An isoleucine on a strand of the target, a CheW-like domain-containing protein from Betaproteobacteria, marked the center of this site. The starting design, a 72-residue minibinder, paired with its backbone and leaned on its side chain.

Target: MSSTAPNDTAAQFLTFALGEEVFAMDIRTVREIIQHGPMTTVPLMPSFVRGVINLRGAVVPVIDLHARFGRPPARVGKKTCIVIFDAMRQIDGLNERVELGLMVDAVSEVIDIPAAQIEPPPNFGTTVRRDFIRGMGKVGARFVIILEPDRAFDVAEMAEICASSQGQQGIPEPLAA

Starting binder: GPNRIIIKTKRRGSSEENVFEVPKSKEKAAIREIRREAARNGISKVLIIRQVDDDGTEEITVLLLDPKDASQ

In silico complex, binder last:
């Protein structure tokens, strides 16, 4: 165990589970984590969009990460959460922020991963498309898959889902009793 | 009661936490004040975790993340 504090900046990551696998994402994009709850299905959604939720007046699409990765749709369990995050896209030099939800099997913790402990994604052997992966983070004796959520979705398409859904009534807020 | 929520504030990696209860109508104001206090103490990022306890009580954990941000 090294007690030396290297001078490289460690990035902070939220870890979460999909089945038996542990993933991570950059904490700076994460806004909040909410319990899974009722969602509204909206027509013309991609198959990996589980539905939309009303988050304090904003319509937020919720992505089923199992389905996005070509797996059977997630089974909702006791620990199922929605990770609310900001996705960014660039249109003609302008950055647009789109708020999205990731449906995951469980959220674990926030960890530090120094840049020196992040390896490039392997050429093969991952269960997720390589272009969705920022890298493999070494955490103790294991590796976690660090996602680039902006690469896993067409952010422009997600923004259109938000816009087309904002006029719809009956979208429930999460955490409603 | 059903119109009250529990808010916990906690620094990552610390066993210390502050726990208090507010009316649901005061939730946004309480979180804004927690964010302002965190910023005054050099905490640039917080994580909001919303859940409902087994007894139906809404609980919000505000996790204060370390100020390791070197961004401009």
């Amino acid at each position: 165990m090294s007690s030396t504090a290297p001078n490289d900046t460690a990035a902070q990551f939220l870890t979460f589970a999909l089945g038996e696998e542990v993933f991570a994402m950059d904490i700076r994009t994460v806004r909040e984590i909410i319990q899974h709850g009722p969602m509204t299905t909206v027509p013309l959604m991609p198959s990996f969009v589980r539905g939309v939720i009303n988050l304090r007046g904003a319509v937020v699409p919720v992505i089923d990460l199992h389905a996005r990765f070509g797996r059977p749709p997630a089974r909702v369990g006791k620990k199922t959460c929605i990770v609310i995050f900001d996705a960014m896209r660039q249109i003609d030099g302008l950055n647009e922020r789109v708020e999205l939800g990731l449906m995951v099997d469980a959220v674990s913790e926030v960890i530090d991963i120094p840049a020196a402990q992040i390896e490039p994604p392997p050429n093969f052997g991952t269960t997720v498309r390589r272009d969705f992966i920022r890298g493999m983070g070494k955490v103790g004796a294991r590796f976690v898959i660090i996602l680039e959520p902006d690469r896993a979705f067409d952010v422009a398409e997600m923004a259109e889902i938000c816009a087309s859904s904002q006029g719809q009534q009956g979208i429930p807020e999460p955490l409603a009793a | 009661g059903p119109n009250r929520i529990i808010i916990k504030t906690k620094r990552r990696g610390s066993s210390e936490e502050n726990v208090f209860e507010v009316p649901k109508s005061k939730e946004k104001a309480a979180i804004r004040e927690i964010r302002r206090e965190a910023a005054r103490n050099g905490i640039s990022k917080v994580l909001i975790i919303r859940q409902v306890d087994d007894d139906g009580t809404e609980e919000i954990t505000v996790l204060l993340l370390d100020p390791k941000d070197a961004s401009q």

All structures and outcomes here came from modelling, and none from experiment.

The binder's third strand ran alongside target residues E32 to Q35, including that isoleucine, I33. Each step was compared with the best design up to then, the template. Changed residues always belong to the binder, and their contact partners to the target.

## Step 1: R12→A

Loop residue R12 hydrogen-bonded to the backbone of target V110, rested against that residue and formed a salt bridge with D112. With alanine there, predicted binding was reduced. The complex could no longer be modelled reliably, suggesting that the long, charged side chain helped anchor it.

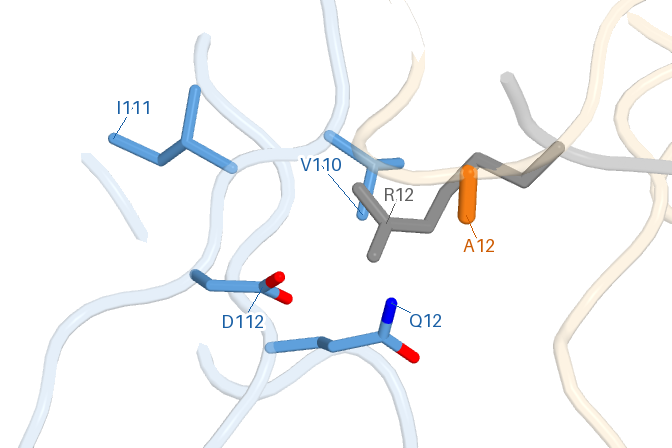
R12→A near target V110 and D112, with the old side chain gray, the new one orange and target residues blue. Here and below, any dashes link polar atoms that lie close in one sampled model; the description keeps to bonds found in a majority of the models.

## Step 2: K45→G

K45, on the third strand, hydrogen-bonded to the backbone of target V30. The glycine variant underperformed in silico. It made no lasting contact, and glycine's flexibility may also have loosened the strand.

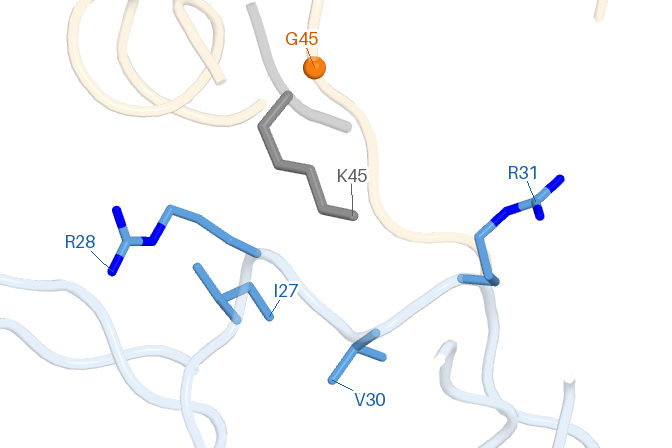
K45→G near target I27 and V30.

## Step 3: I48→P, R50→Y, Q51→M

I48 paired with the backbone of target I33, and Q51 grazed Q35. R50 paired with I33 and Q35, touched I34 and L175 and formed a salt bridge with E32, but lay near the like-charged R56. Together, the changes were predicted to boost binding greatly, and this became the template.

P48 kept its backbone bond, as proline can through its carbonyl, and added contact with E32. Y50 stayed paired and lay against E32 and I34, while M51 only brushed Q35 and C81. Binder K45 also reached target I27. A neutral ring probably suited the spot beside R56, though no change was tested alone.

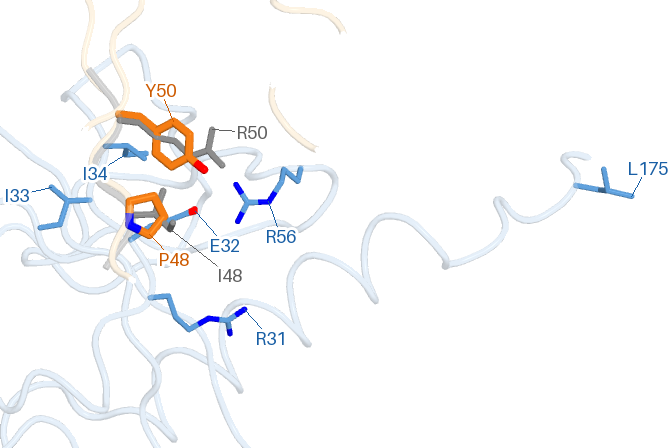
R50→Y and I48→P near target E32, I33, I34 and R56.

## Step 4: Y50→A, V52→I, D66→E

Y50 covered target E32 and I34, V52 hydrogen-bonded through its backbone to Q35, and D66 grazed Q12. Predicted binding fell sharply. The backbone bonds survived, I52 reached L175 and E66 remained marginal, but A50 no longer covered E32 or I34. Losing the ring was the likeliest cause.

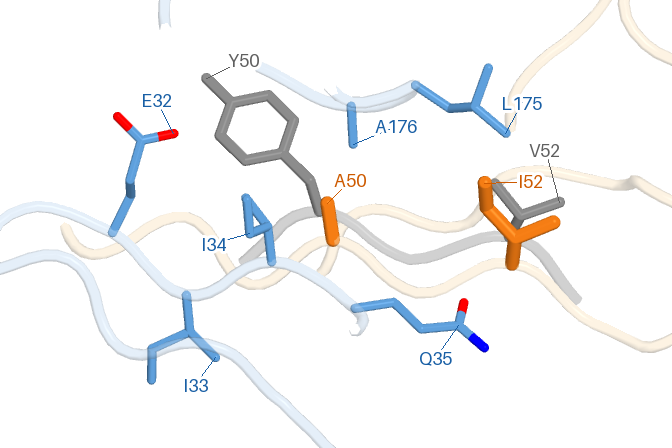
Y50→A and V52→I near target E32, I34, Q35 and L175.

## Step 5: K68→P

Loop residue K68 had no stable partner on the target. Proline outperformed it in silico and was carried forward. P68 nestled against target A10 and Q12, and binder D66 gained a backbone hydrogen bond to that glutamine. The rigid ring may have held the loop in a shape that fitted this surface.

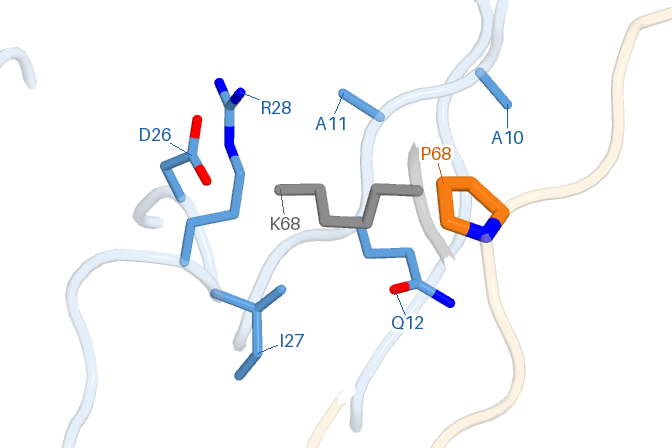
K68→P near target A10 and Q12.

## Step 6: L47→M, P48→I, L65→F

L47 sat against target E32 and I33, P48 against E32, and fourth-strand L65 against I27 and V110. The trio was expected to reduce affinity substantially. No dependable binding geometry emerged to explain why, though phenylalanine may have crowded its site and reverting the proline may have undone an earlier gain.

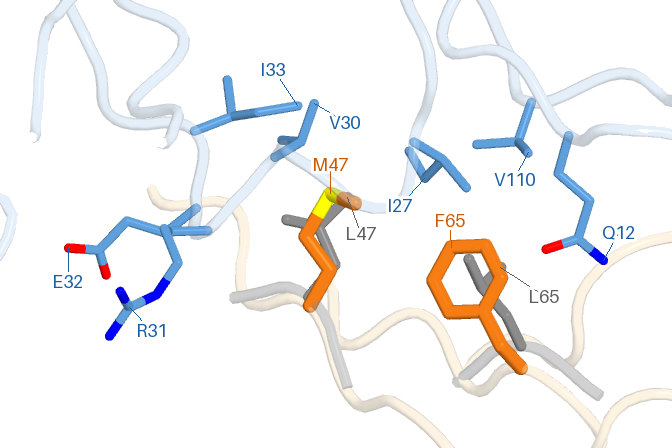
L47→M and L65→F near target I27, E32, I33 and V110.

## Step 7: R12→Q, Y50→S

R12 engaged target V110 and D112, while Y50 covered E32 and I34. This pair was predicted to diminish binding. The glutamine kept only the hydrogen bond to V110. S50 stayed paired with the target strand and touched A176, but left E32 and I34. Either the lost salt bridge or the lost ring could have been responsible.

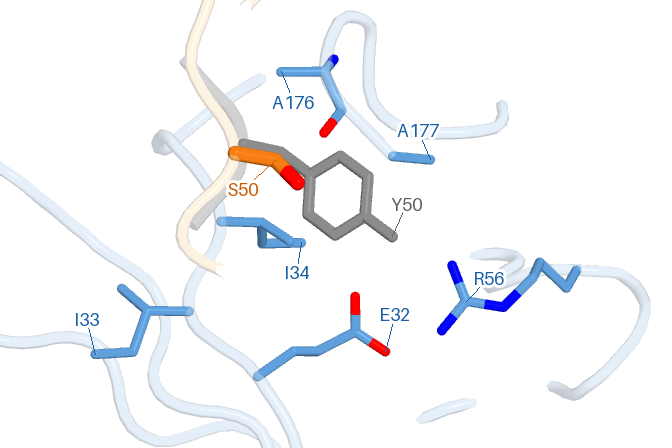
Y50→S near target E32, I34 and A176.

## Step 8: R12→Y, S44→A

R12 held its contacts with target V110 and D112, and S44 just brushed Q12. The variant underperformed badly in silico. Y12 preserved both the hydrogen bond and the packing at V110 but could form no salt bridge, and A44 lost its faint contact. The missing charge plausibly mattered, although the alanine may have contributed.

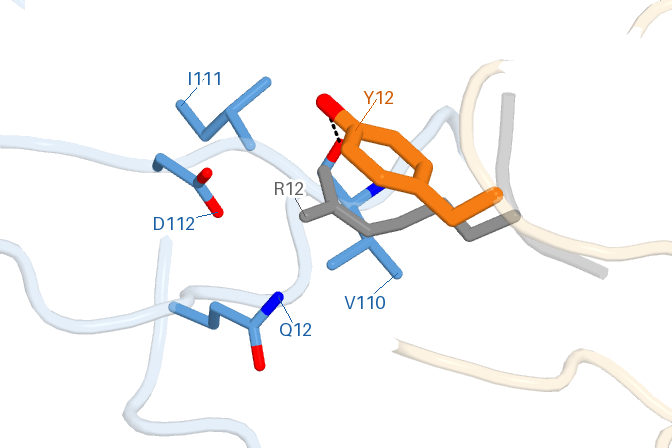
R12→Y near target V110 and D112.

## Step 9: P48→A, Y50→L, V52→L

P48, Y50 and V52 lined the target strand from E32 to Q35. Predicted binding was greatly reduced, and the binder could not be placed with any certainty. Hydrophobic replacements alone were apparently not enough here, though the individual effects could not be separated.

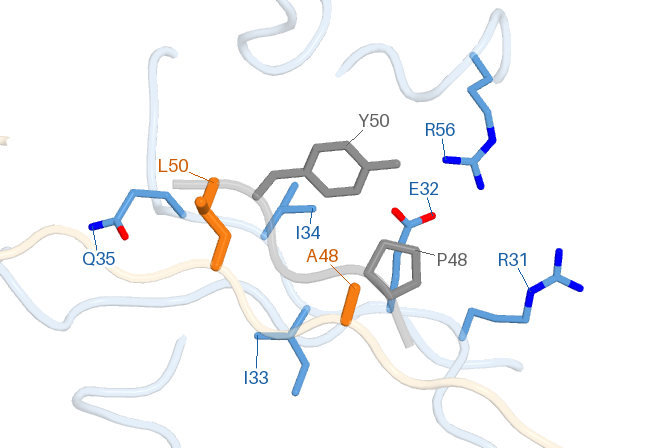
Y50→L and P48→A near target E32, I33 and I34.

## Step 10: K28→T

K28, in the binder's first helix, only skimmed target R56. Predicted binding was essentially unchanged, and the template stayed. T28 made no persistent contact, so removing this peripheral charge seemed to matter little.

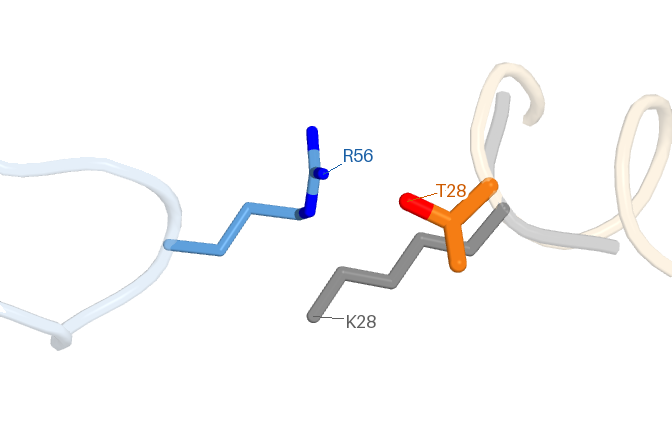
K28→T near target R56.

## Step 11: S71→V

S71, near the binder's C-terminus, had no regular contact with the target. Valine performed about equally in silico and was not kept. It found no partner either, which probably left its hydrophobic surface unused.

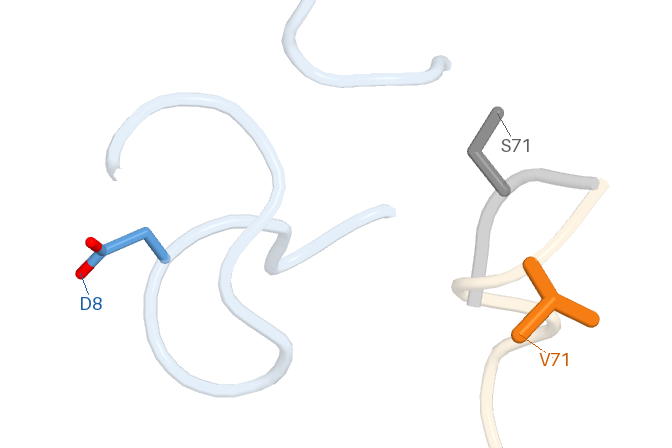
S71→V near target D8.

## Step 12: E58→P, L65→I

Both positions lay on the fourth strand, where E58 made no sustained contact and L65 sat against target I27 and V110. The pair was expected to enhance affinity and entered the template.

I65 kept the same partners, and P58 grazed A176. Binder Y50 gained contact with target A177, and V52 with A176. Isoleucine's preference for strands may have helped, as may a closer fit to the target's tail, but neither change was isolated.

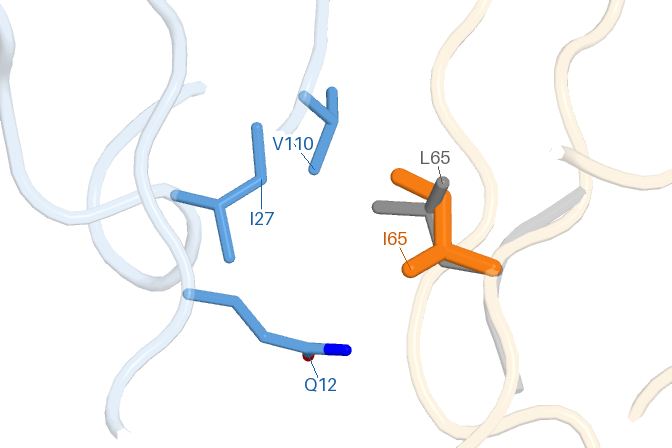
L65→I near target I27 and V110.

## Step 13: L47→Q, M51→R

L47 lay against target E32 and I33, and M51 by now rested on Q35. Predicted binding dropped steeply. The model gave no trustworthy arrangement, but polar groups were presumably costly where nonpolar side chains had shielded the paired strands.

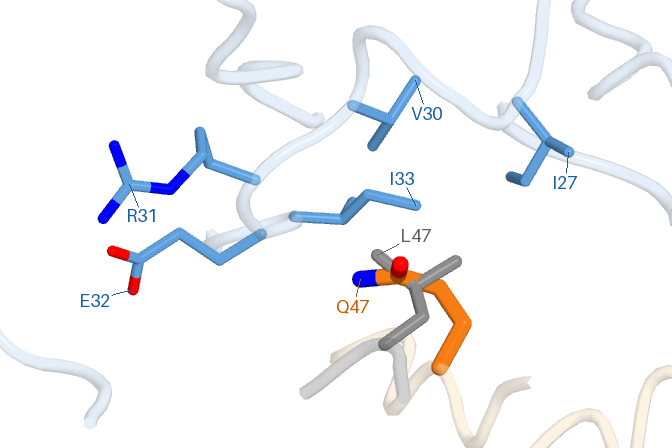
L47→Q near target E32 and I33.

## Step 14: R12→Y, L63→K, D66→S

R12 bridged to target D112 and bonded to V110, L63 brushed V110, and the D66 backbone bonded to Q12. The combination underperformed the template in silico. Y12 spread over V110, I111 and D112 without the hydrogen bond or salt bridge, K63 grazed S108, and S66 kept the backbone bond. Broader packing seemingly could not replace arginine's polar interactions, though the other changes blurred that reading.

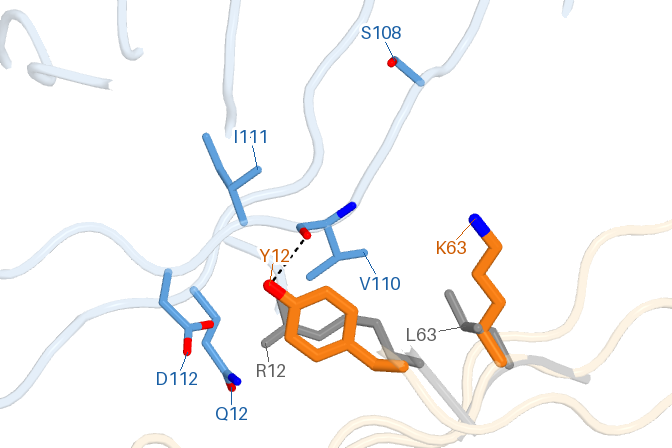
R12→Y and L63→K near target S108, V110, I111 and D112.

## Step 15: S71→K

S71 still had no fixed partner. Lysine was expected to leave affinity about where it was, and was not adopted. Like valine, it never settled on the target, consistent with a position outside the interface.

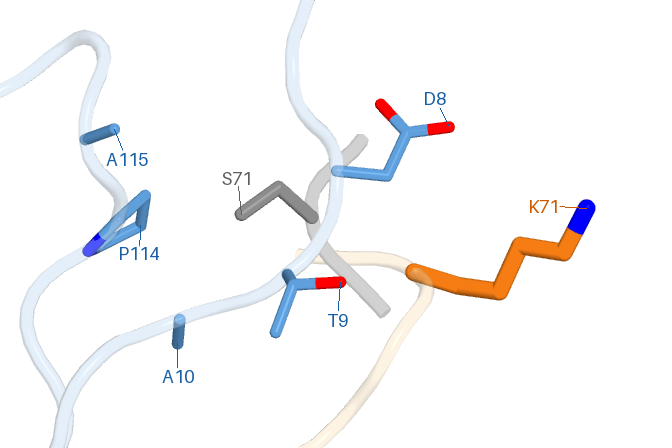
S71→K near target D8, T9 and A10.

## Step 16: L47→F, I49→S

L47 and I49 both pressed against target I33, with L47 also touching E32. These changes were predicted to diminish binding severely. No credible complex resulted. Serine may have stripped hydrophobic cover from I33, and phenylalanine may have been too bulky.

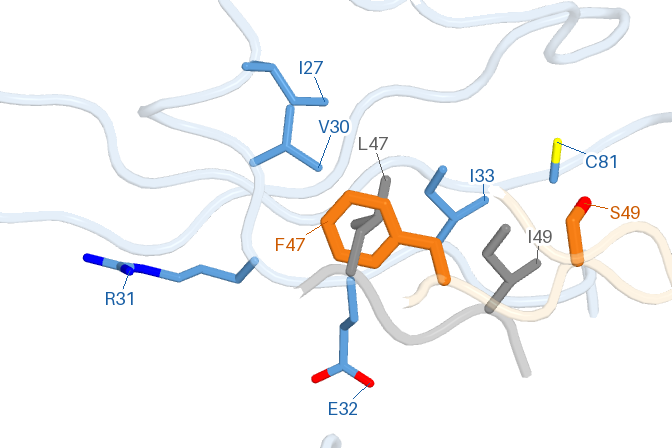
L47→F and I49→S near target E32 and I33.

## Step 17: Y50→N, S71→A

Y50 paired with target I33 and Q35 and touched E32, I34, A176 and A177, while S71 remained free. Predicted binding was reduced. N50 kept the pairing and most of the packing and added hydrogen bonds to E32 and the I33 backbone, while A71 grazed T9. Since position 71 had tolerated other changes, the likelier explanation was that these bonds did not make up for the ring's broad surface.

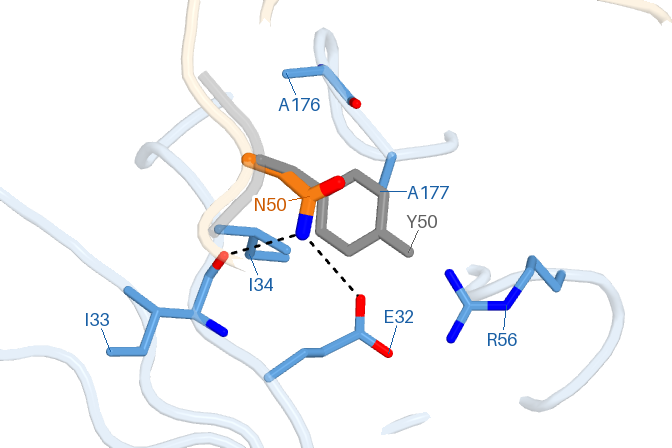
Y50→N near target E32, I33, I34, A176 and A177.

## The resulting design

The best design came from step 12 and carried I48→P, R50→Y, Q51→M, E58→P, L65→I and K68→P. It far outperformed the starting binder in silico, with a confidently predicted interface.

Final binder: GPNRIIIKTKRRGSSEENVFEVPKSKEKAAIREIRREAARNGISKVLPIYMVDDDGTPEITVLLIDPPDASQ

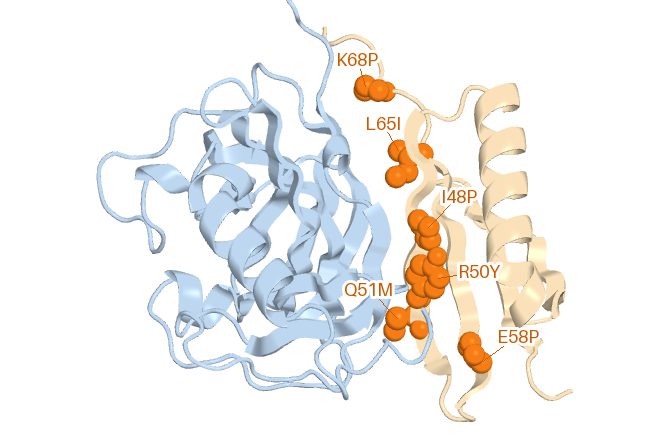
The whole final complex, with the target pale blue, the binder pale orange and side chains that differ from the start shown as orange spheres.

## What this target wants

The predictions favored a binder strand paired with target I33 and Q35 through positions 48, 50 and 52. The preferred side chains were aliphatic L47 and I49 against I33, P48 by E32, neutral aromatic Y50 over E32 and I34, M51 on Q35, and V52 toward L175 and A176. Most of these preferences were inferred from grouped changes.

Around that strand, the models favored arginine at binder position 12 for target V110 and D112, and lysine at 45 for the backbone of I27 and V30. They also favored a branched aliphatic residue at 65 against I27 and V110, and proline at 68 beside target Q12.

The predictions argued against removing the charge at 12, placing glycine at 45 or trading away the ring at 50. Combinations that put polar residues at 47, 49 or 51, or phenylalanine at 47 or 65, also fared poorly. Changes at 28 and 71 alone offered no predicted gain.